# Recognition of a RinA Family Regulator by a Minibinder

The target was a phage transcriptional regulator of the RinA family, from Exiguobacterium.

Target sequence: MEQMKWTETRVKDDKRLRKRVDELLQRYYRLPLLIQQAEETINGGPEYLPPSSLVVNYTPSEVQNNPHPMKEQQHHDYAVKQAKKELVVLKNEFGKLHAIRFYLSQDELTVWDEKYNRRFVRDTHVIDRLGWGNERYYKALDGLRGQIADVFRLW

Starting binder sequence: MSEEEKQELLREEIREYVKLVFGGEGISEEEMAKRIKEASKEFSEEARKEVKKILENPGLSLAEKLTEIIMVLIRIEPKKLTEFLQKIMEEAAQ

Predicted starting complex, target first:
């Protein structure tokens, strides 16, 4: 308990640490989509083209001797290999973040869901929507941020 | 809501988590049991006893065993949950 309160204070006082914490809280909601995209790449046929971030360029000499069908298969095989590696990383990241939710307070979970499931949500907007007093809201926000910083050892 | 109903809702949530995070892995039950035993060495005596009982239950699938172990940790030593999960995931990243 004393260690947790110290971590909460640290996150309040350090903008760089707070930004890293907030990015993780937001990233939690993107991970299921990234996992789904990786799974679609793995399970798609040779004609499936993954998001451009997974495609690598080949030199023209690699293309000339095996036109369309073999080059498409080679690109697909590489994209599947990369997607499988990425999927492991994404699932581990999601698993670590989601596990924290099993022992957070209900107020902390509510703040995570209401503040971080959308971009650029202002604290005053969340407070108004919840009908909470400021003290209740910021206590939950500080506790939530402290837990993330502690679990990921960002301090 | 009764405490029993809360526990069943939590169990269902954890079941879905286990399916998402550990589903589709190629890890044998034998290998996962080895990882769980190693990761649980630092647990309290109470938690270790419960984990051993779960691992030795032949009526539980691997997914059911993981679900029940997470339930045990949430009840007895919740702060060790993330470290435990990291340890049993760790070899997948290597």
């Amino acid at each position: 308990m004393e260690q947790m309160k110290w971590t909460e204070t640290r996150v309040k006082d350090d903008k760089r640490l707070r930004k890293r914490v907030d990015e993780l809280l937001q990233r939690y909601y993107r991970l299921p989509l990234l996992i789904q995209q990786a799974e679609e790449t793995i399970n798609g046929g040779p004609e499936y083209l993954p998001p451009s971030s997974l495609v690598v360029n080949y030199t023209p000499s690699e293309v000339q001797n095996n036109p369309h069908p073999m080059k498409e298969q080679q690109h697909h095989d590489y994209a599947v290999k990369q997607a499988k590696k990425e999927l492991v990383v994404l699932k581990n990241e999601f698993g670590k973040l989601h596990a924290i939710r099993f022992y957070l307070s209900q107020d902390e979970l509510t703040v995570w869901d209401e503040k971080y499931n959308r971009r650029f949500v202002r604290d005053t907007h969340v407070i108004d929507r919840l009908g909470w007093g400021n003290e209740r809201y910021y206590k939950a926000l500080d506790g939530l941020r402290g837990q993330i910083a502690d679990v990921f050892r960002l301090w | 809501m009764s405490e029993e109903e809360k526990q069943e809702l939590l169990r269902e949530e954890i079941r879905e988590y286990v399916k998402l995070v550990f589903g589709g892995e190629g890890i044998s039950e034998e290998e996962m049991a080895k990882r769980i035993k190693e990761a649980s060495k630092e647990f309290s005596e109470e938690a270790r006893k419960e984990v051993k009982k779960i691992l030795e239950n032949p009526g539980l699938s691997l997914a059911e065993k993981l679900t029940e172990i997470i339930m045990v940790l949430i009840r007895i030593e919740p702060k060790k949950l993330t470290e435990f999960l990291q340890k049993i995931m760790e070899e997948a990243a290597q």

All structures were computed, and every change in binding reflects a prediction model's assessment of the interface rather than a measurement.

## The surface around target G95 and F102

The I14F mutant's affinity for the target was estimated to be far lower than that of the starting design, the first incumbent. In the binder's first helix, I14 had rested against target F102. With phenylalanine there, the complex could not be modelled with confidence, so no new contacts could be read. The rigid ring may have been too bulky for a space that suited isoleucine.

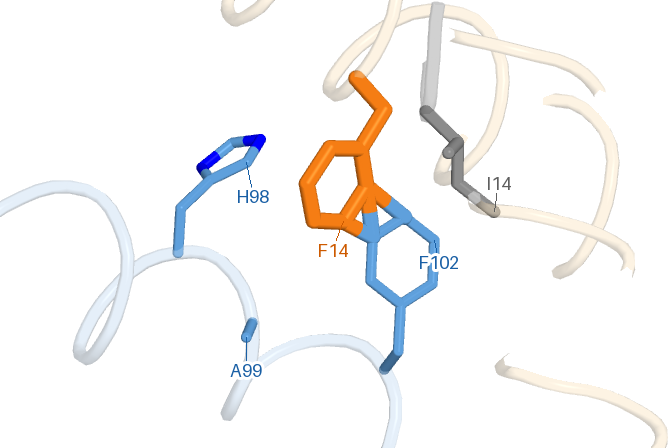
I14F beside target H98, A99 and F102, with the old side chain in gray, the new one in orange and target residues in blue. Here and below, any dashes link polar atoms that lie close in one sampled model; the text follows the consensus of the predictions, so the two can differ.

After E13G/M89F, predicted affinity was much lower than the incumbent's. Binder E13 had only grazed target F102, while M89, in a loop, had lain against target N92 and G95. No reliable binding arrangement emerged. Glycine could have loosened the first helix, or phenylalanine could have fitted poorly where flexible methionine had been, but the two effects could not be separated.

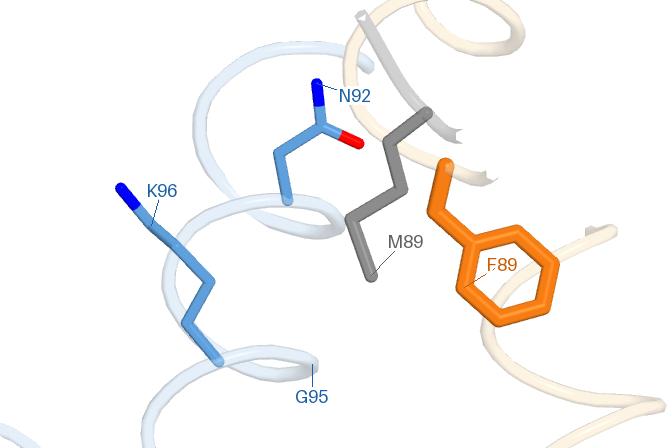
M89F near target N92, G95 and K96, with the mutant laid onto the incumbent's pose.

The computed effect of V21T on binding, judged against the incumbent, was a large reduction. V21, in the binder's first helix, had covered target G95, and the mutant's placement on the target was uncertain. Threonine has nearly the shape of valine but exchanges a methyl for a hydroxyl, which suggested that this spot was sensitive to polarity.

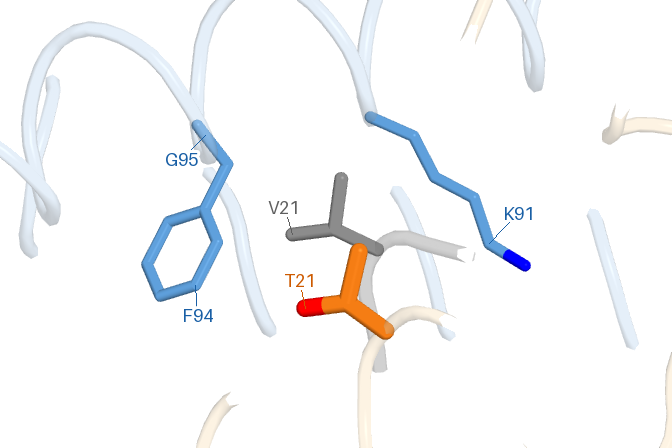
V21T with target K91, F94 and G95.

Given L20Y/L81D, the model expected greatly diminished binding. Binder L20, in the first helix, had touched target F94, and L81, in the fifth, had nestled among target A99, F102 and Y103. The mutant yielded no trustworthy complex. Burying a charged aspartate among these nonpolar groups would probably be costly, although the tyrosine could also have contributed.

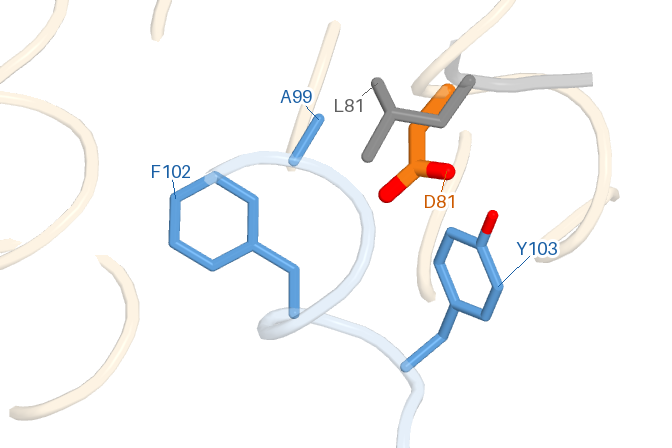
L81D near target A99, F102 and Y103, with the mutant superimposed on the incumbent's pose.

When Y17E was applied, association with the target was predicted to weaken sharply. From the binder's first helix, Y17 had spread over target G95, H98 and F102 and formed a hydrogen bond to the G95 backbone. The mutant could not be placed reliably. Glutamate offers neither an aromatic face nor a donor hydroxyl, so it plausibly failed in both roles.

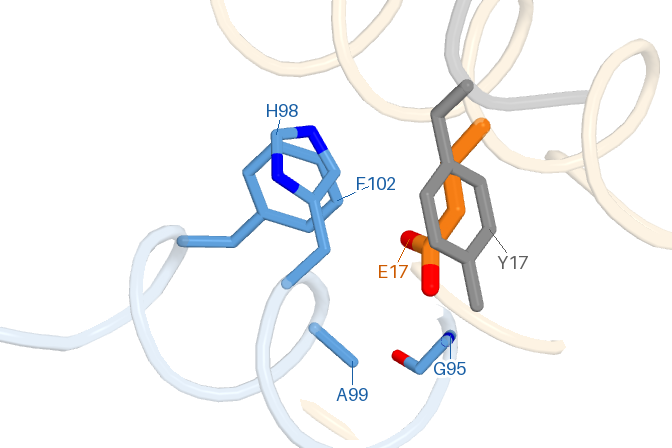
Y17E with target G95, H98, A99 and F102.

## The flanks at target K91 and Y103

The affinity of G23M was estimated to lie far below the incumbent's. G23, in a binder loop, had used its backbone to hydrogen-bond with target K91. Methionine made no lasting contact, and binder L81 also lost touch with target A99. Glycine allows backbone angles that other residues resist, and the loop may have needed that freedom.

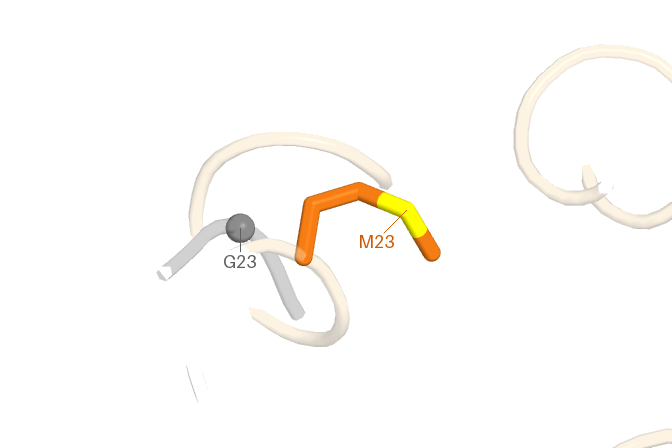
G23M, with no target residue near enough to be drawn.

After L81W, modelled affinity fell steeply. The leucine's fit against target A99, F102 and Y103 gave way to a complex too uncertain to interpret. Tryptophan is also hydrophobic but much larger, so the position appeared to be selective for size and shape.

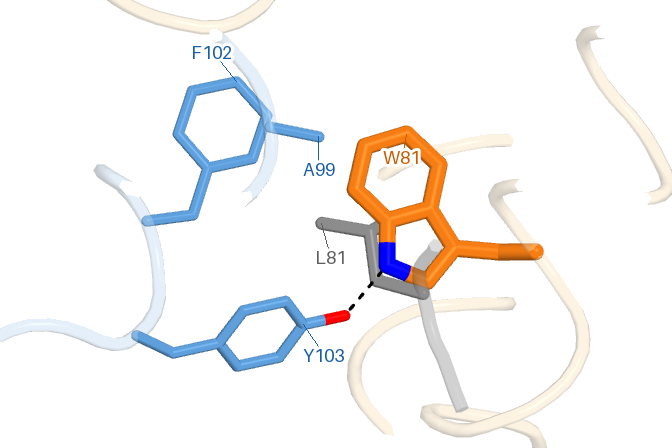
L81W with target A99, F102 and Y103.

Judged against the incumbent, the predicted effect of P78R was a reduction in binding. P78, in the binder's fifth helix, had sat against target Y103. Arginine merely brushed that residue, and the contact between binder L81 and target A99 disappeared. Proline's compact ring often lies well on an aromatic face, a fit that a long, charged chain probably could not reproduce.

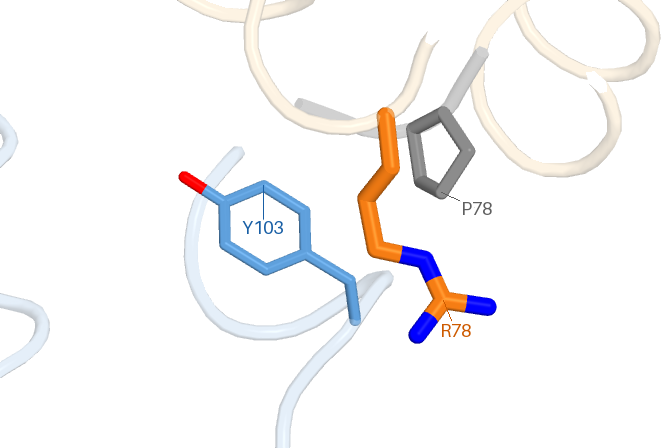
P78R beside target Y103.

For V21Y, the model expected diminished binding. Where valine had simply covered target G95, tyrosine lay against target K91 and G95 and hydrogen-bonded to the backbone of both. Binder L10 also settled onto target F102. These gains did not explain the decline, and they showed that a busier interface need not be a better one.

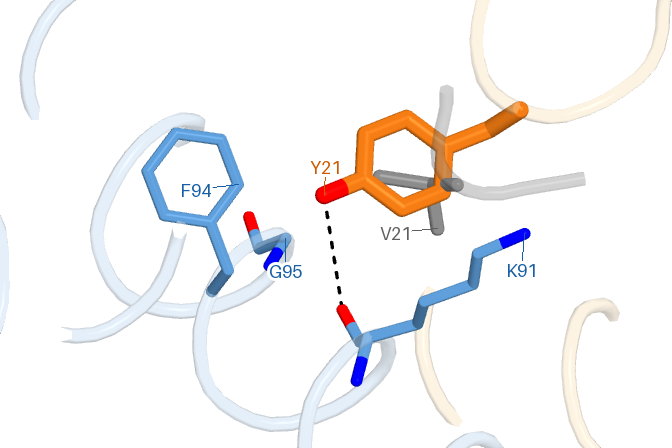
V21Y with target K91, F94 and G95.

With L10M/I70N applied, the binder's hold on the target was predicted to weaken greatly. Binder L10, in the first helix, had scarcely reached target F102, whereas I70, in the fourth, had packed against it. The model found no convincing arrangement for the mutant. A polar amide beside that ring was a plausible cause, but neither mutation was tested alone.

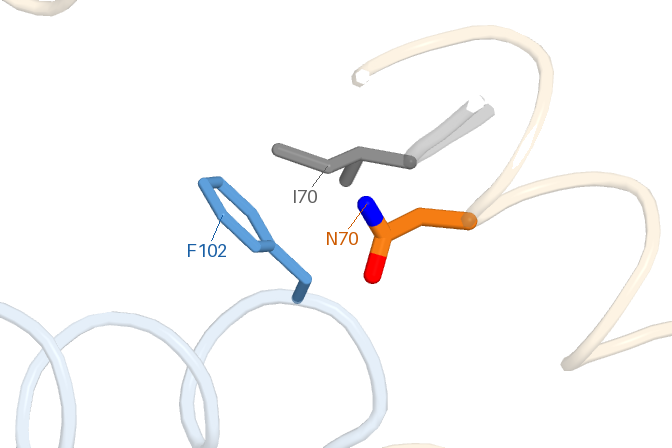
I70N near target F102, with the mutant overlaid on the incumbent's pose.

The V21Q mutant's affinity was estimated to be lower than the incumbent's. Glutamine exchanged valine's packing against target G95 for a hydrogen bond to the backbone of target K91. Meanwhile binder L20 parted from target F94, and binder I70 from target F102. Threonine, tyrosine and glutamine had all brought a polar group to position 21 and all fared worse, consistent with a preference for a small, wholly nonpolar side chain.

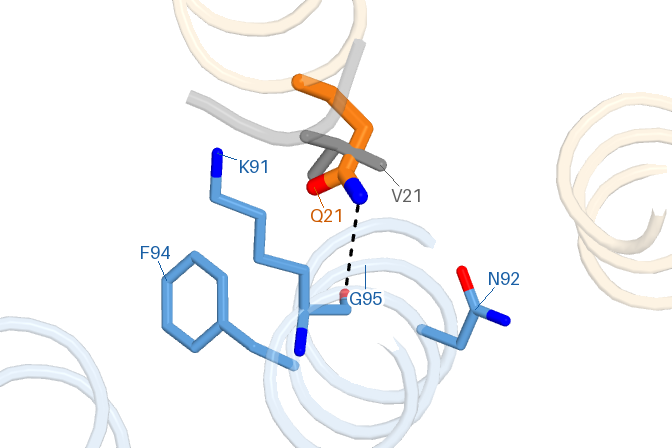
V21Q with target K91, N92, F94 and G95.

## The binder's fifth helix and an outlying loop

After T82S, computed affinity was far lower. T82, in the binder's fifth helix, had leaned on target K96 and V151. Serine lost that packing and instead hydrogen-bonded to the K96 backbone. Because serine lacks only threonine's methyl group, the result suggested that nonpolar bulk mattered more here than the new bond.

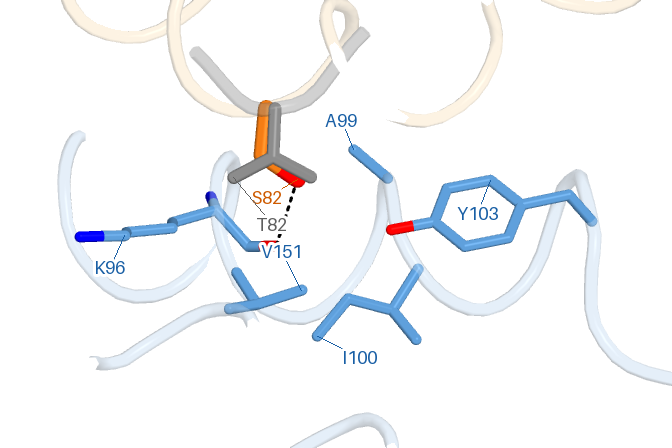
T82S with target K96, A99, I100, Y103 and V151.

The modelled effect of P78K, relative to the incumbent, was a large loss of binding. Lysine kept proline's contact with target Y103, but binder L81 again came away from target A99. Both long, basic replacements may therefore have disturbed the seating of the fifth helix. The contacts did not reveal why lysine cost more than arginine.

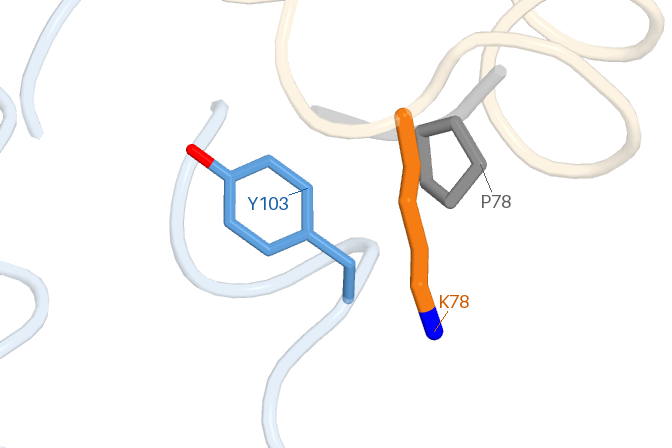
P78K beside target Y103.

Given E83D, the model expected improved binding. E83, also in the binder's fifth helix, had had no consistent partner on the target, whereas aspartate formed a salt bridge with R153 in a target loop. The charge was unchanged, so the benefit probably came from geometry, with the shorter, less flexible side chain holding its carboxylate where the arginine could meet it. This mutant became the incumbent, and E83D was carried forward.

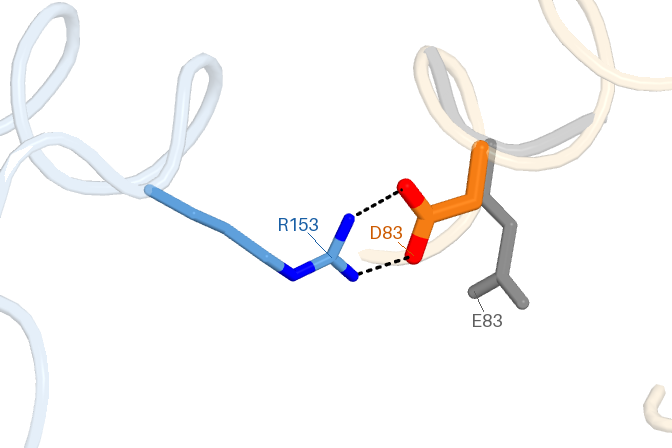
E83D beside target R153.

When P58R was added to the new incumbent, binding was predicted to persist essentially unchanged. Neither proline nor arginine at this binder loop position engaged the target in a sustained way. Binder T82 picked up a contact with target A99 without evident benefit, and the mutation was not kept.

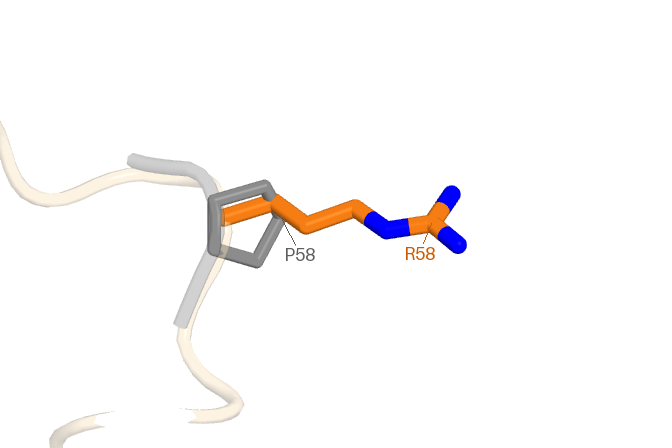
P58R, with no target residue close enough to appear.

## The target helix at F94 and K96

The Y17N mutant's affinity was estimated to be far below that of the E83D incumbent. Tyrosine's packing against target G95, H98 and F102, together with its bond to the G95 backbone, gave way to an unreliable model of the complex. Asparagine can donate a hydrogen bond but is much shorter. Since this neutral replacement suffered as charged glutamate had, the missing ring and its reach were the likelier explanation for both.

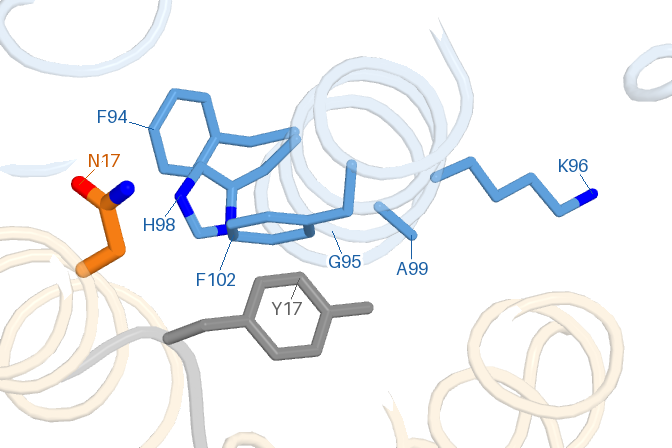
Y17N with target F94, G95, K96, H98, A99 and F102.

After L20F/E77Q, predicted affinity was higher than the incumbent's. Binder L20 had touched target F94 and made a backbone hydrogen bond to target K91. Phenylalanine did not show that bond in this model, but it kept F94 and extended to target I35. Binder position 77, in a loop, had no stable target contact before or after. Elsewhere, binder K79 met target M4, binder T82 and M89 gained packing against target K96, and binder L81 drew away from target F102.

The larger ring plausibly covered more of the hydrophobic patch, although its contribution could not be separated from the removal of a negative charge at position 77. Position 20 evidently had room for an aromatic residue, which cast further suspicion on the aspartate in L20Y/L81D without clearing the tyrosine. Both mutations joined E83D in the incumbent.

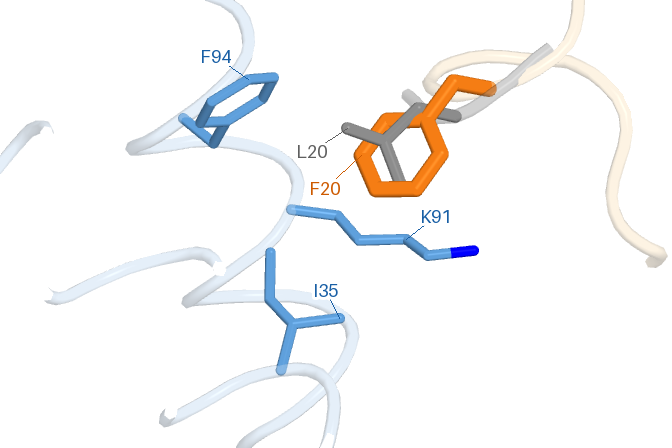
L20F with target I35, K91 and F94.

The computed effect of T82V, judged against that incumbent, was an improvement in binding. Valine preserved threonine's contacts with target K96 and V151, while binder K79 lost its contact with target M4, so no new partner accounted for the gain. The comparison with serine was more informative: removing threonine's methyl had hurt, whereas replacing its hydroxyl with another methyl helped. Both results fitted a site that favored a branched, nonpolar side chain against target V151 and the hydrocarbon portion of K96. T82V was retained.

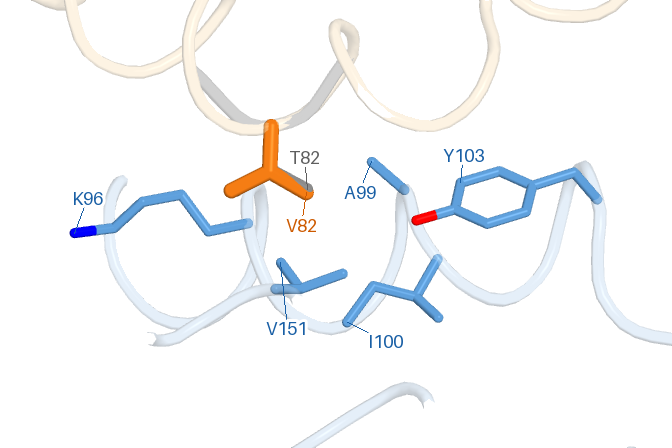
T82V with target K96, A99, I100, Y103 and V151.

## The interface as a whole

The best design overall carried L20F/E77Q/T82V/E83D. It was predicted to bind far better than the starting design, and its interface was modelled with confidence.

Final binder sequence: MSEEEKQELLREEIREYVKFVFGGEGISEEEMAKRIKEASKEFSEEARKEVKKILENPGLSLAEKLTEIIMVLIRIQPKKLVDFLQKIMEEAAQ

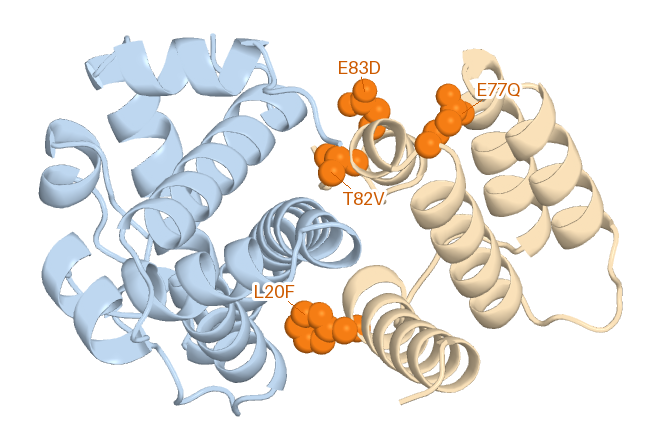
The whole final complex, with the target in pale blue, the binder in pale orange and the side chains that differ from the start as orange spheres.

The predictions favored a binder that laid closely fitting, largely nonpolar side chains along the target helix from K91 to Y103. At the centre, they called for tyrosine at binder position 17, with its ring over target G95, H98 and F102 and a hydrogen bond to the G95 backbone. Binder I14 and I70, along with the untested I74, clustered around target F102. Valine suited position 21 over target G95, where the absence of a side chain allows close approach, and the preferred designs had phenylalanine at 20, against target I35 and F94. Glycine was favored over methionine at loop position 23.

Along the binder's fifth helix, the predictions favored proline at 78 against target Y103, leucine at 81 against target A99 and Y103, valine at 82 against target K96 and V151, and aspartate at 83 paired with target R153. The final model also showed a salt bridge from binder K79 to target D150, a hydrogen bond from binder Q86 to target K96, and the binder's tail, from M89 onward, running along the target helix as far as K85. None of these was probed in isolation.

The predictions disfavored oversized rings at binder positions 14 and 81, loss of the ring at 17, polar groups at 21 and 82, and long basic side chains at 78. New hydrogen bonds did not rescue mutants at 21 or 82, and the modelled gains came from conservative mutations that left the central packing largely in place.